Substitutions in a nanobody against a bacterial IPT/TIG domain-containing protein

The target is an IPT/TIG domain-containing protein from Bacteria, and the binder is a nanobody.

Target sequence: MDFVLTSGDQAVFNPGFAPAIVVAPAGVLTGSGSATVSGLPVCVQGDEVSVVVTAAYTTPTFPQPGAGILTITGLAPDQVATMSTSGGRPVLLKGSTFQARMQVVAPASNPSSVDTVPVYSGAGTFITSNTVTRAG

Starting nanobody sequence: QVQLQESGGGLVQPGGSLRLSCAASGSTEGIILMGWYRQAPGKQRELVAAIILNGQTIYADSVKGRFTISRDNAKNTVYLQMNSLKPEDTAVYYCTAFEYRKYKFYWGQGTQVTVSS

Both the structures and the better-or-worse calls below come from structure prediction; none of them was measured in a laboratory.

Trial 1. The starting design is the current lead. Do I52Y and Y103Q together render the binder less effective at binding the target?
Prediction: Yes, far less effective, so the lead is unchanged. In the lead, the binder's I52 (CDR2) sits against V52, V53 and T54 of the target. Its Y103 (CDR3) covers the target's R101, Q103 and V119 and hydrogen-bonds to the backbone of that Q103. The variant has no reliable modelled placement, so its new contacts can't be read. One inference is that tyrosine is too bulky for the place isoleucine fills, but the pair was not separated.

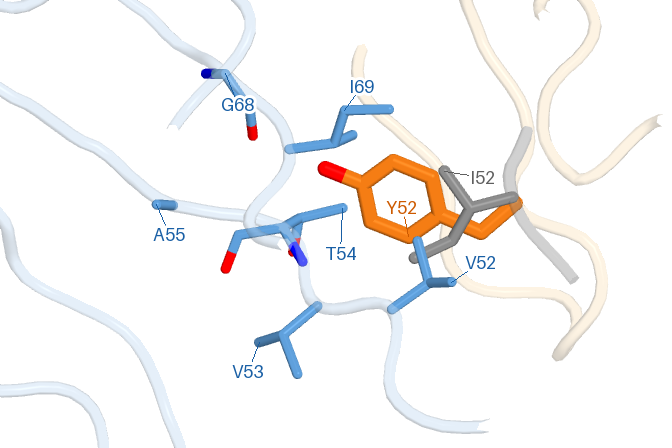
I52Y laid onto the earlier design's pose, near target residues V52, V53, T54 and I69, with the old side chain gray, the new one orange and the target's residues blue. In every panel, a dashed line is a polar contact in that particular model; a bond that most other predictions lack is treated as absent in the text.

Trial 2. We are deciding which designs to keep, so should the variant with N54D and F98D bind the target worse than the current lead?
Prediction: Yes, much worse, and the starting design remains the lead. The binder's N54 (CDR2) only grazes the target's V52, while F98 (CDR3) rests on the target's I69 and Q103. With both aspartates in place, the model no longer settles on a dependable pose. A negative charge probably suits the neighborhood of I69 poorly, where an aromatic ring had been.

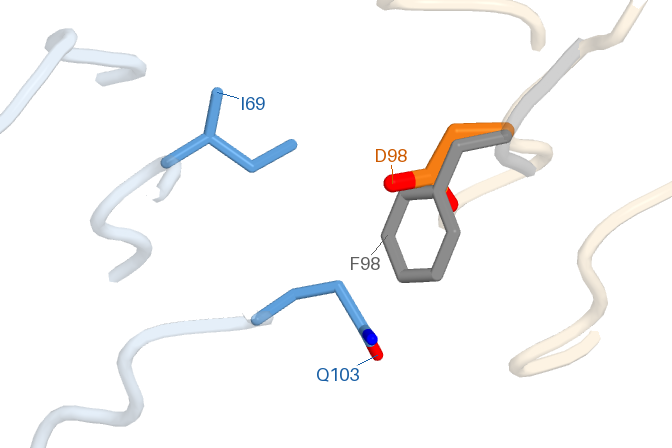
F98D laid onto the earlier design's pose, with target residues I69 and Q103.

Trial 3. Do I52D and I58L, made together, favour or disfavour binding to the target?
Prediction: They strongly disfavour it, and the lead stands. Both positions are in CDR2. I52 lies on the target's V52, V53 and T54, and I58 on its T54 and A67. The variant's pose is too uncertain to show what replaces those contacts. The likelier culprit is I52D, since it sets a charge beside two valines, whereas I58L keeps a hydrophobic side chain of equal size. That remains an inference.

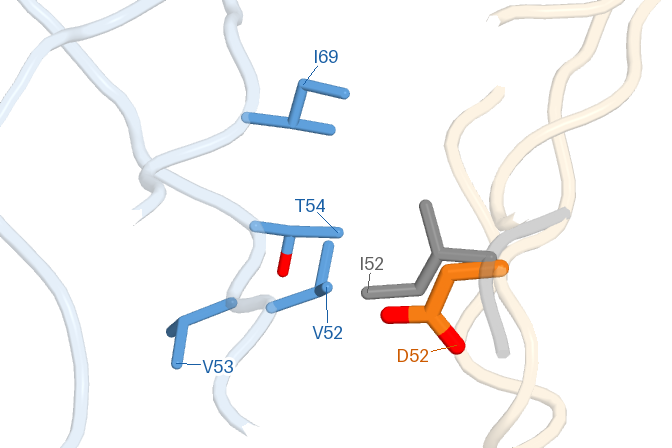
I52D laid onto the earlier design's pose, with target residues V52, V53, T54 and I69.

Trial 4. Are Y100R and Y103M, both in CDR3, expected to be affinity-enhancing or affinity-reducing?
Prediction: Expected to be strongly reducing; the starting design is still the lead. Y100 packs against the target's V49, and Y103 reaches the target's R101, Q103 and V119 while hydrogen-bonding to the Q103 backbone. The prediction offers no trustworthy arrangement for the variant. Arginine's positive charge beside a hydrophobic valine may be part of the cost, though the methionine came with it.

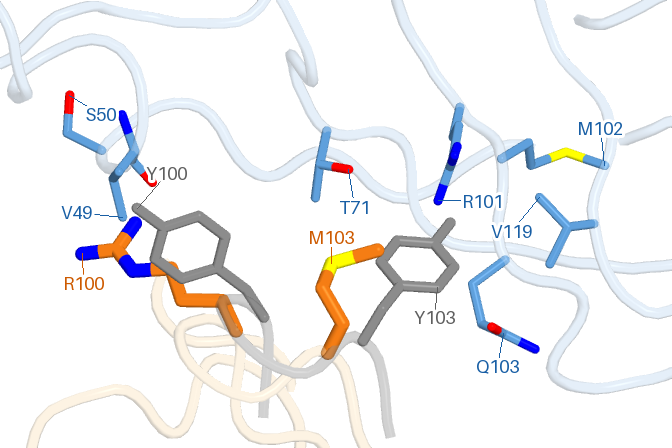
Y100R and Y103M laid onto the earlier design's pose, with target residues V49, T71, R101, Q103 and V119.

Trial 5. Is the variant with F98Y and Y103Q worse at binding the target than the current lead?
Prediction: No, it is better, and both substitutions carry forward in a new lead. Y98 keeps the contacts of F98 with the target's I69 and Q103 and adds a hydrogen bond to that Q103, which fits tyrosine's extra hydroxyl. The binder's new Q103 retains only the target's R101. Nearby, the binder's Y100 gains packing on T71 and a hydrogen bond to the backbone of I72. Which substitution matters more is unresolved.

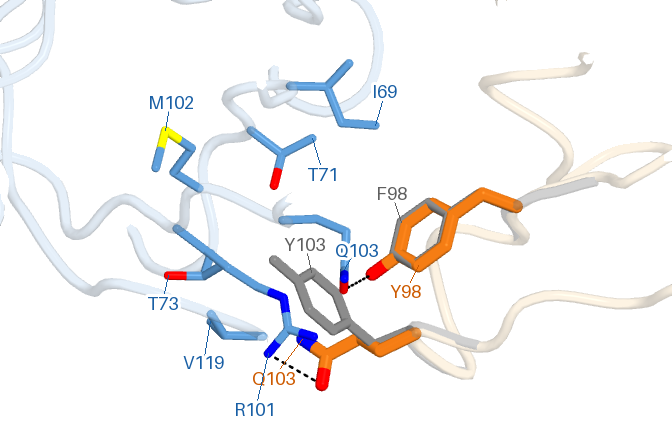
F98Y and Y103Q, with target residues I69, T71, R101, Q103 and V119.

Trial 6. Do I58V and F105R render the binder less effective at binding the target?
Prediction: Yes, far less effective, so the lead from trial 5 holds. I58 (CDR2) packs on the target's T54 and A67, and F105 (CDR3) on its Q103. The variant's contacts are lost to an uncertain pose. F105R is the more drastic change, trading an aromatic ring for a long charged chain, and may well account for much of the drop.

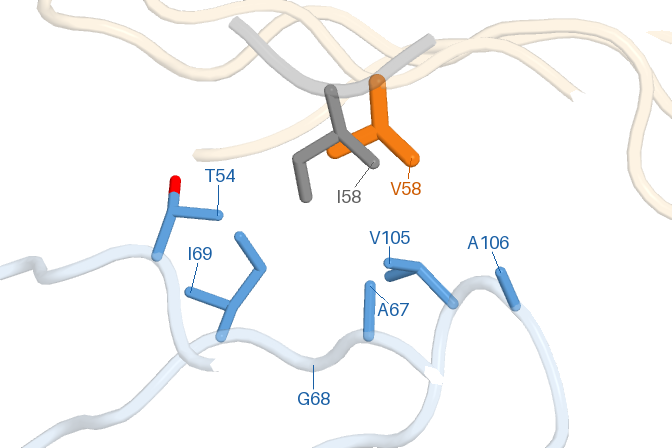
I58V, with target residues T54, A67, G68 and I69.

Trial 7. For choosing which designs to keep, should the variant with I52T and Q103Y bind the target worse than the current lead?
Prediction: Yes, much worse; the lead is kept. Q103Y restores the starting tyrosine, which here touches the target's R101 just as the glutamine did. T52 holds on to the target's V52 but loses V53 and T54, while the binder's Q56 gains a hydrogen bond to the V52 backbone. Threonine is smaller and more polar than isoleucine, a plausible reason for the thinner hydrophobic contact.

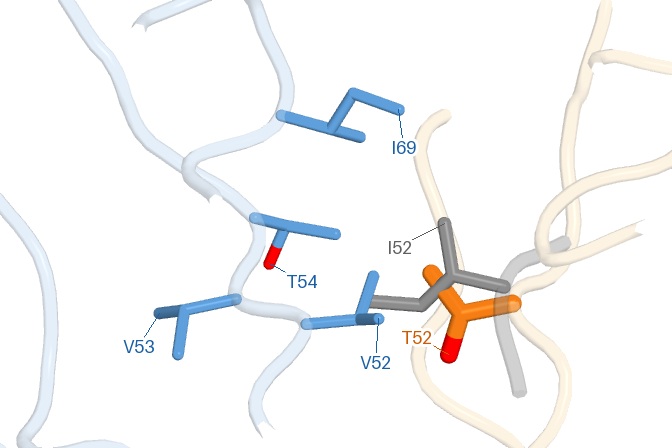
I52T, with target residues V52, V53, T54 and I69.

Trial 8. Do I32V and N54T favour or disfavour binding to the target?
Prediction: They strongly disfavour it, and the lead does not change. In the lead, I32 (CDR1) packs on the target's V52 and I69, and N54 (CDR2) hydrogen-bonds to the backbone of V52. V32 reaches V52 alone, and T54 merely brushes it without the bond. The binder's L53 picks up packing on V52, evidently too little to compensate. Valine's smaller size likely explains the lost I69 contact.

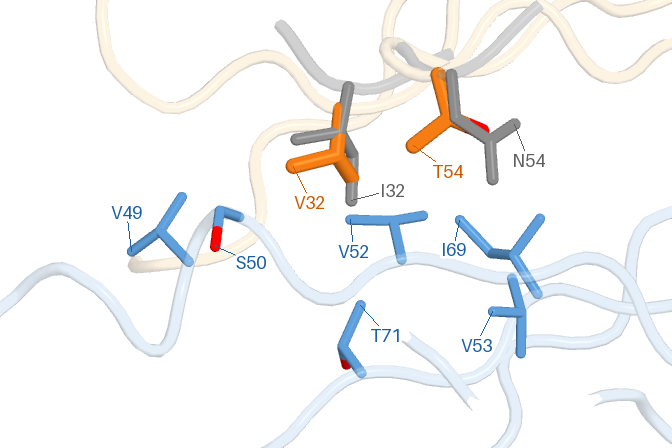
I32V and N54T, with target residues V49, S50, V52 and I69.

Trial 9. Are I32P and N54S expected to be affinity-enhancing or affinity-reducing?
Prediction: Expected to be strongly reducing, leaving the lead in place. These are the same two positions: I32 against the target's V52 and I69, N54 bonded to the V52 backbone. No clear pose emerges for the variant, so neither contact can be traced. Proline is smaller than isoleucine and stiffens the chain, which could disturb CDR1, but serine's share is unknown.

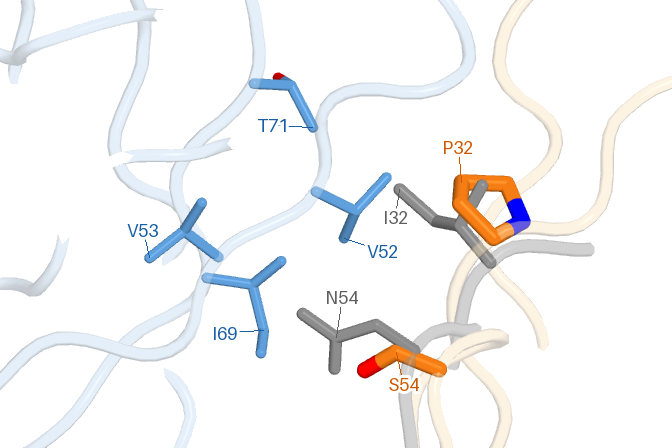
I32P and N54S, with target residues V52, V53, I69 and T71.

Trial 10. Is the variant with I32N and Q56N worse at binding the target than the current lead?
Prediction: Yes, it is far worse, and the lead survives. Besides I32's hydrophobic contacts, this pair alters Q56 (CDR2), which packs on the target's T54 and hydrogen-bonds to both its side chain and its backbone. The model gives no firm placement for the variant. Asparagine is polar where I32 was greasy, and shorter than glutamine at position 56; either change could plausibly hurt.

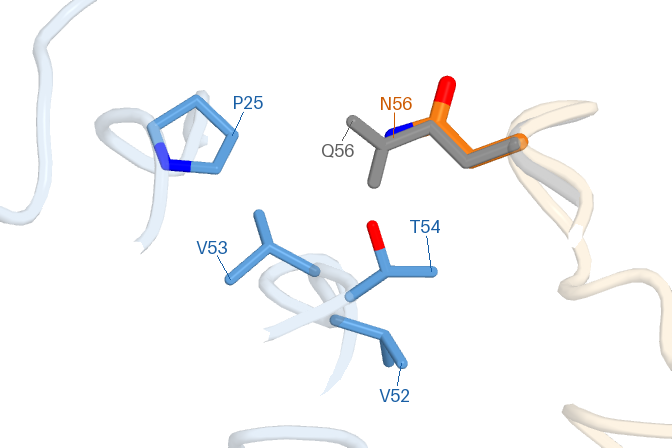
Q56N laid onto the earlier design's pose, with target residues P25, V52, V53 and T54.

Trial 11. Do I32T and T57W render the binder less effective at binding the target?
Prediction: Yes, much less effective; the lead stays. I32 bridges the target's V52 and I69, whereas T57 (CDR2) has only a glancing contact with T54. The variant's position on the target is unclear. Threonine brings polarity to a hydrophobic spot, a probable cost, while tryptophan adds considerable bulk at position 57. The trial can't divide the blame.

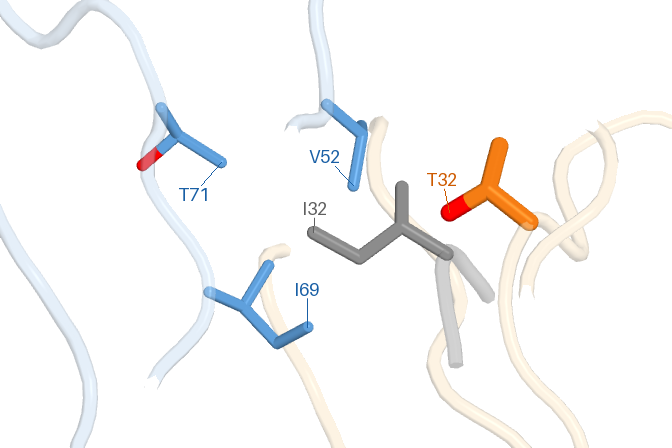
I32T, with target residues V52, I69 and T71.

Trial 12. We want to know which designs to keep, so should the variant with L33Y and F105Y bind the target worse than the current lead?
Prediction: Yes, much worse, so the lead persists. L33 (CDR1) packs on the target's I69, and F105 (CDR3) on its Q103. Once again the variant's pose can't be trusted. L33Y puts a larger, more polar side chain against I69, a reasonable suspect; F105Y keeps the ring and adds only a hydroxyl, but its effect was not isolated.

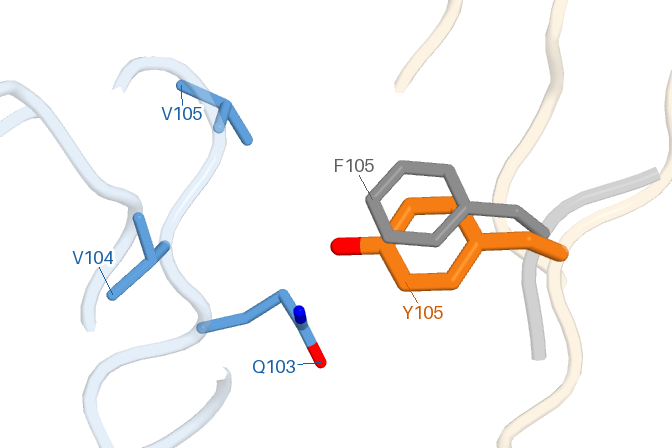
F105Y laid onto the earlier design's pose, with target residues Q103, V104 and V105.

Trial 13. Do I32L and T57D favour or disfavour binding to the target?
Prediction: They strongly disfavour it, and the lead is untouched. I32 contacts the target's V52 and I69, and T57 skims T54. No dependable interface is predicted afterwards. Leucine matches isoleucine in size and hydrophobicity but branches differently, so shape may matter here. The new negative charge at position 57 is an equally open explanation.

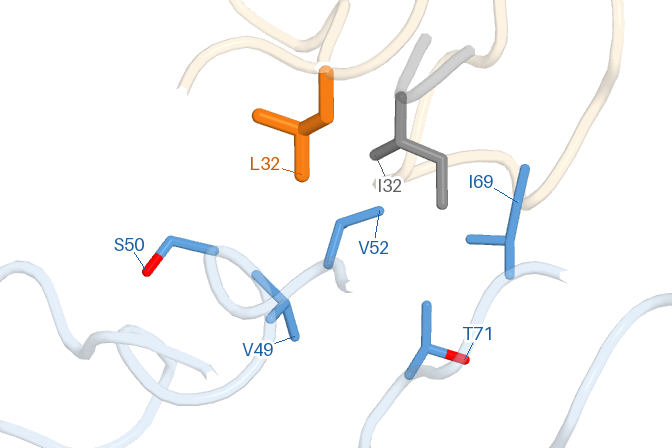
I32L, with target residues V49, V52, I69 and T71.

Trial 14. Are Y98F and Y100L expected to be affinity-enhancing or affinity-reducing?
Prediction: Expected to be reducing, by a plain rather than a large margin; the lead remains. F98, the starting residue, still packs on the target's I69 and Q103 but loses the hydrogen bond to Q103, as expected without a hydroxyl. L100 keeps T71 but gives up V49 and the bond to the I72 backbone. The missing bond at position 98 may contribute, though both changes arrived together.

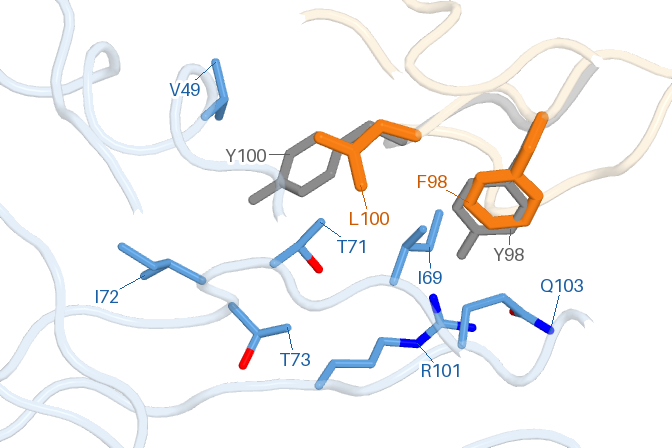
Y98F and Y100L, with target residues V49, I69, T71, I72 and Q103.

Trial 15. Is the variant with N54W and R101N worse at binding the target than the current lead?
Prediction: Yes, it is plainly worse, and the lead stays put. W54 abandons the V52 backbone for the target's S50, where it packs and hydrogen-bonds to the backbone. Meanwhile the binder's Q56 loses its packing and both hydrogen bonds at T54. The binder's R101 (CDR3) has no steady target contact before or after. Tryptophan's bulk probably displaces the neighboring contacts.

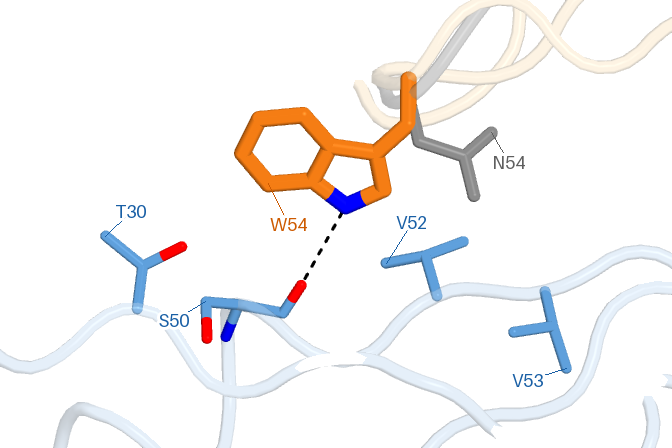
N54W, with target residues T30, S50, V52 and V53.

Trial 16. Do I52V and Y98H render the binder less effective at binding the target?
Prediction: Yes, far less effective; the lead is retained. I52 packs on the target's V52, V53 and T54, and Y98 on I69 and Q103, with a hydrogen bond to the latter. The variant has no well-defined modelled pose. Valine is a mild trim of isoleucine, while histidine replaces tyrosine with a smaller, more polar ring, so Y98H may be the heavier loss.

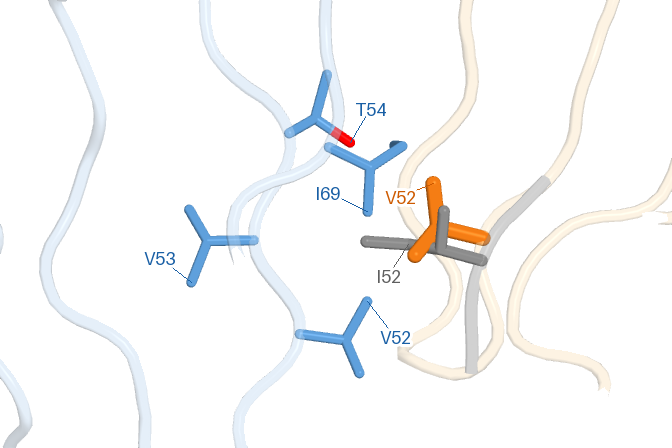
I52V, with target residues V52, V53, T54 and I69.

Trial 17. In deciding which designs to keep, should the variant with I32V and T57S bind the target worse than the current lead?
Prediction: Yes, plainly worse, and the lead goes on unchanged. V32 again keeps the target's V52 and loses I69, consistent with its smaller side chain. S57 loses even the faint touch on T54, and the binder's Q56 no longer packs there. Y100 gains contact with I72, but that does not rescue the predicted binding.

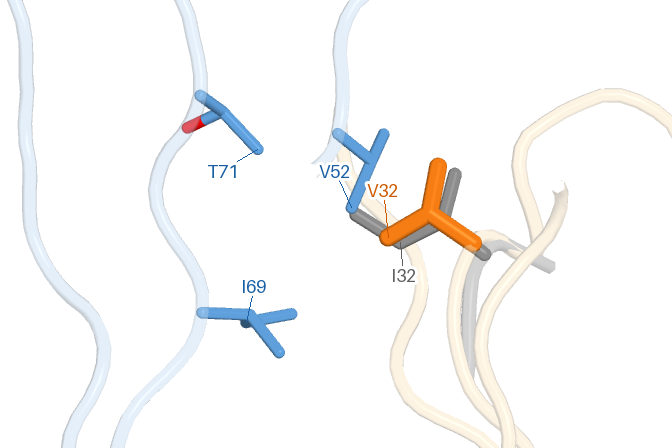
I32V, with target residues V52, I69 and T71.

Trial 18. Do L53T and Y100N favour or disfavour binding to the target?
Prediction: They favour it, and both substitutions join the lead. T53 (CDR2) grazes the target's V52 much as L53 did. N100 (CDR3) keeps packing on T71 but drops V49 and the hydrogen bond to the I72 backbone. Fewer contacts in a better-ranked design is a puzzle these contacts don't explain, and the two substitutions were not tested apart.

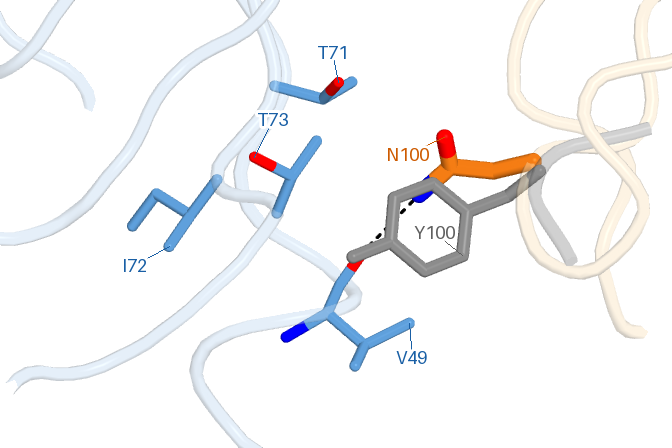
Y100N, with target residues V49, T71, I72 and T73.

The overall best is therefore the trial 18 design, carrying F98Y, Y103Q, L53T and Y100N. It is predicted to bind far better than the starting nanobody.

Final nanobody sequence: QVQLQESGGGLVQPGGSLRLSCAASGSTEGIILMGWYRQAPGKQRELVAAIITNGQTIYADSVKGRFTISRDNAKNTVYLQMNSLKPEDTAVYYCTAYENRKQKFYWGQGTQVTVSS

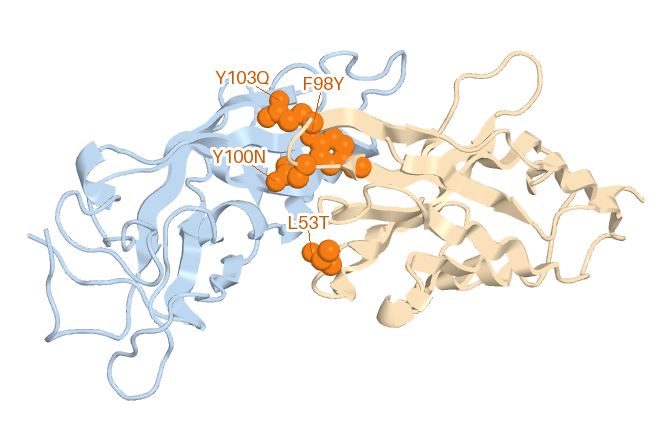
The whole final complex, with the target pale blue, the binder pale orange, and the side chains that differ from the start shown as orange spheres.

What this target wants from a binder

The predictions favor a hydrophobic core built from the binder's I32, L33, I52 and I58, lying against the target's V52, V53, T54, A67 and I69. Every replacement tried at these positions ranked worse, including the modest I32V, I32L, I52V and I58L. Each came with a second change, so the evidence for exact shape is suggestive, not proven.

Around that core, polar side chains do useful work. N54 hydrogen-bonds to the backbone of the target's V52, and Q56 grips T54. All substitutions tried at either position lost ground, again in pairs. In CDR3, an aromatic residue at position 98 looks valuable, with tyrosine favored over phenylalanine, and F105 is best left alone on present evidence. Positions 100 and 103 are more adaptable: asparagine and glutamine appear there in the best design, although tyrosine had made more contacts.

What to avoid, as far as these paired trials can tell, is charge at positions 52, 98, 100 and 105, polar replacements for I32, and bulk at position 54. Contact counting is also an imperfect guide, as Y100N shows.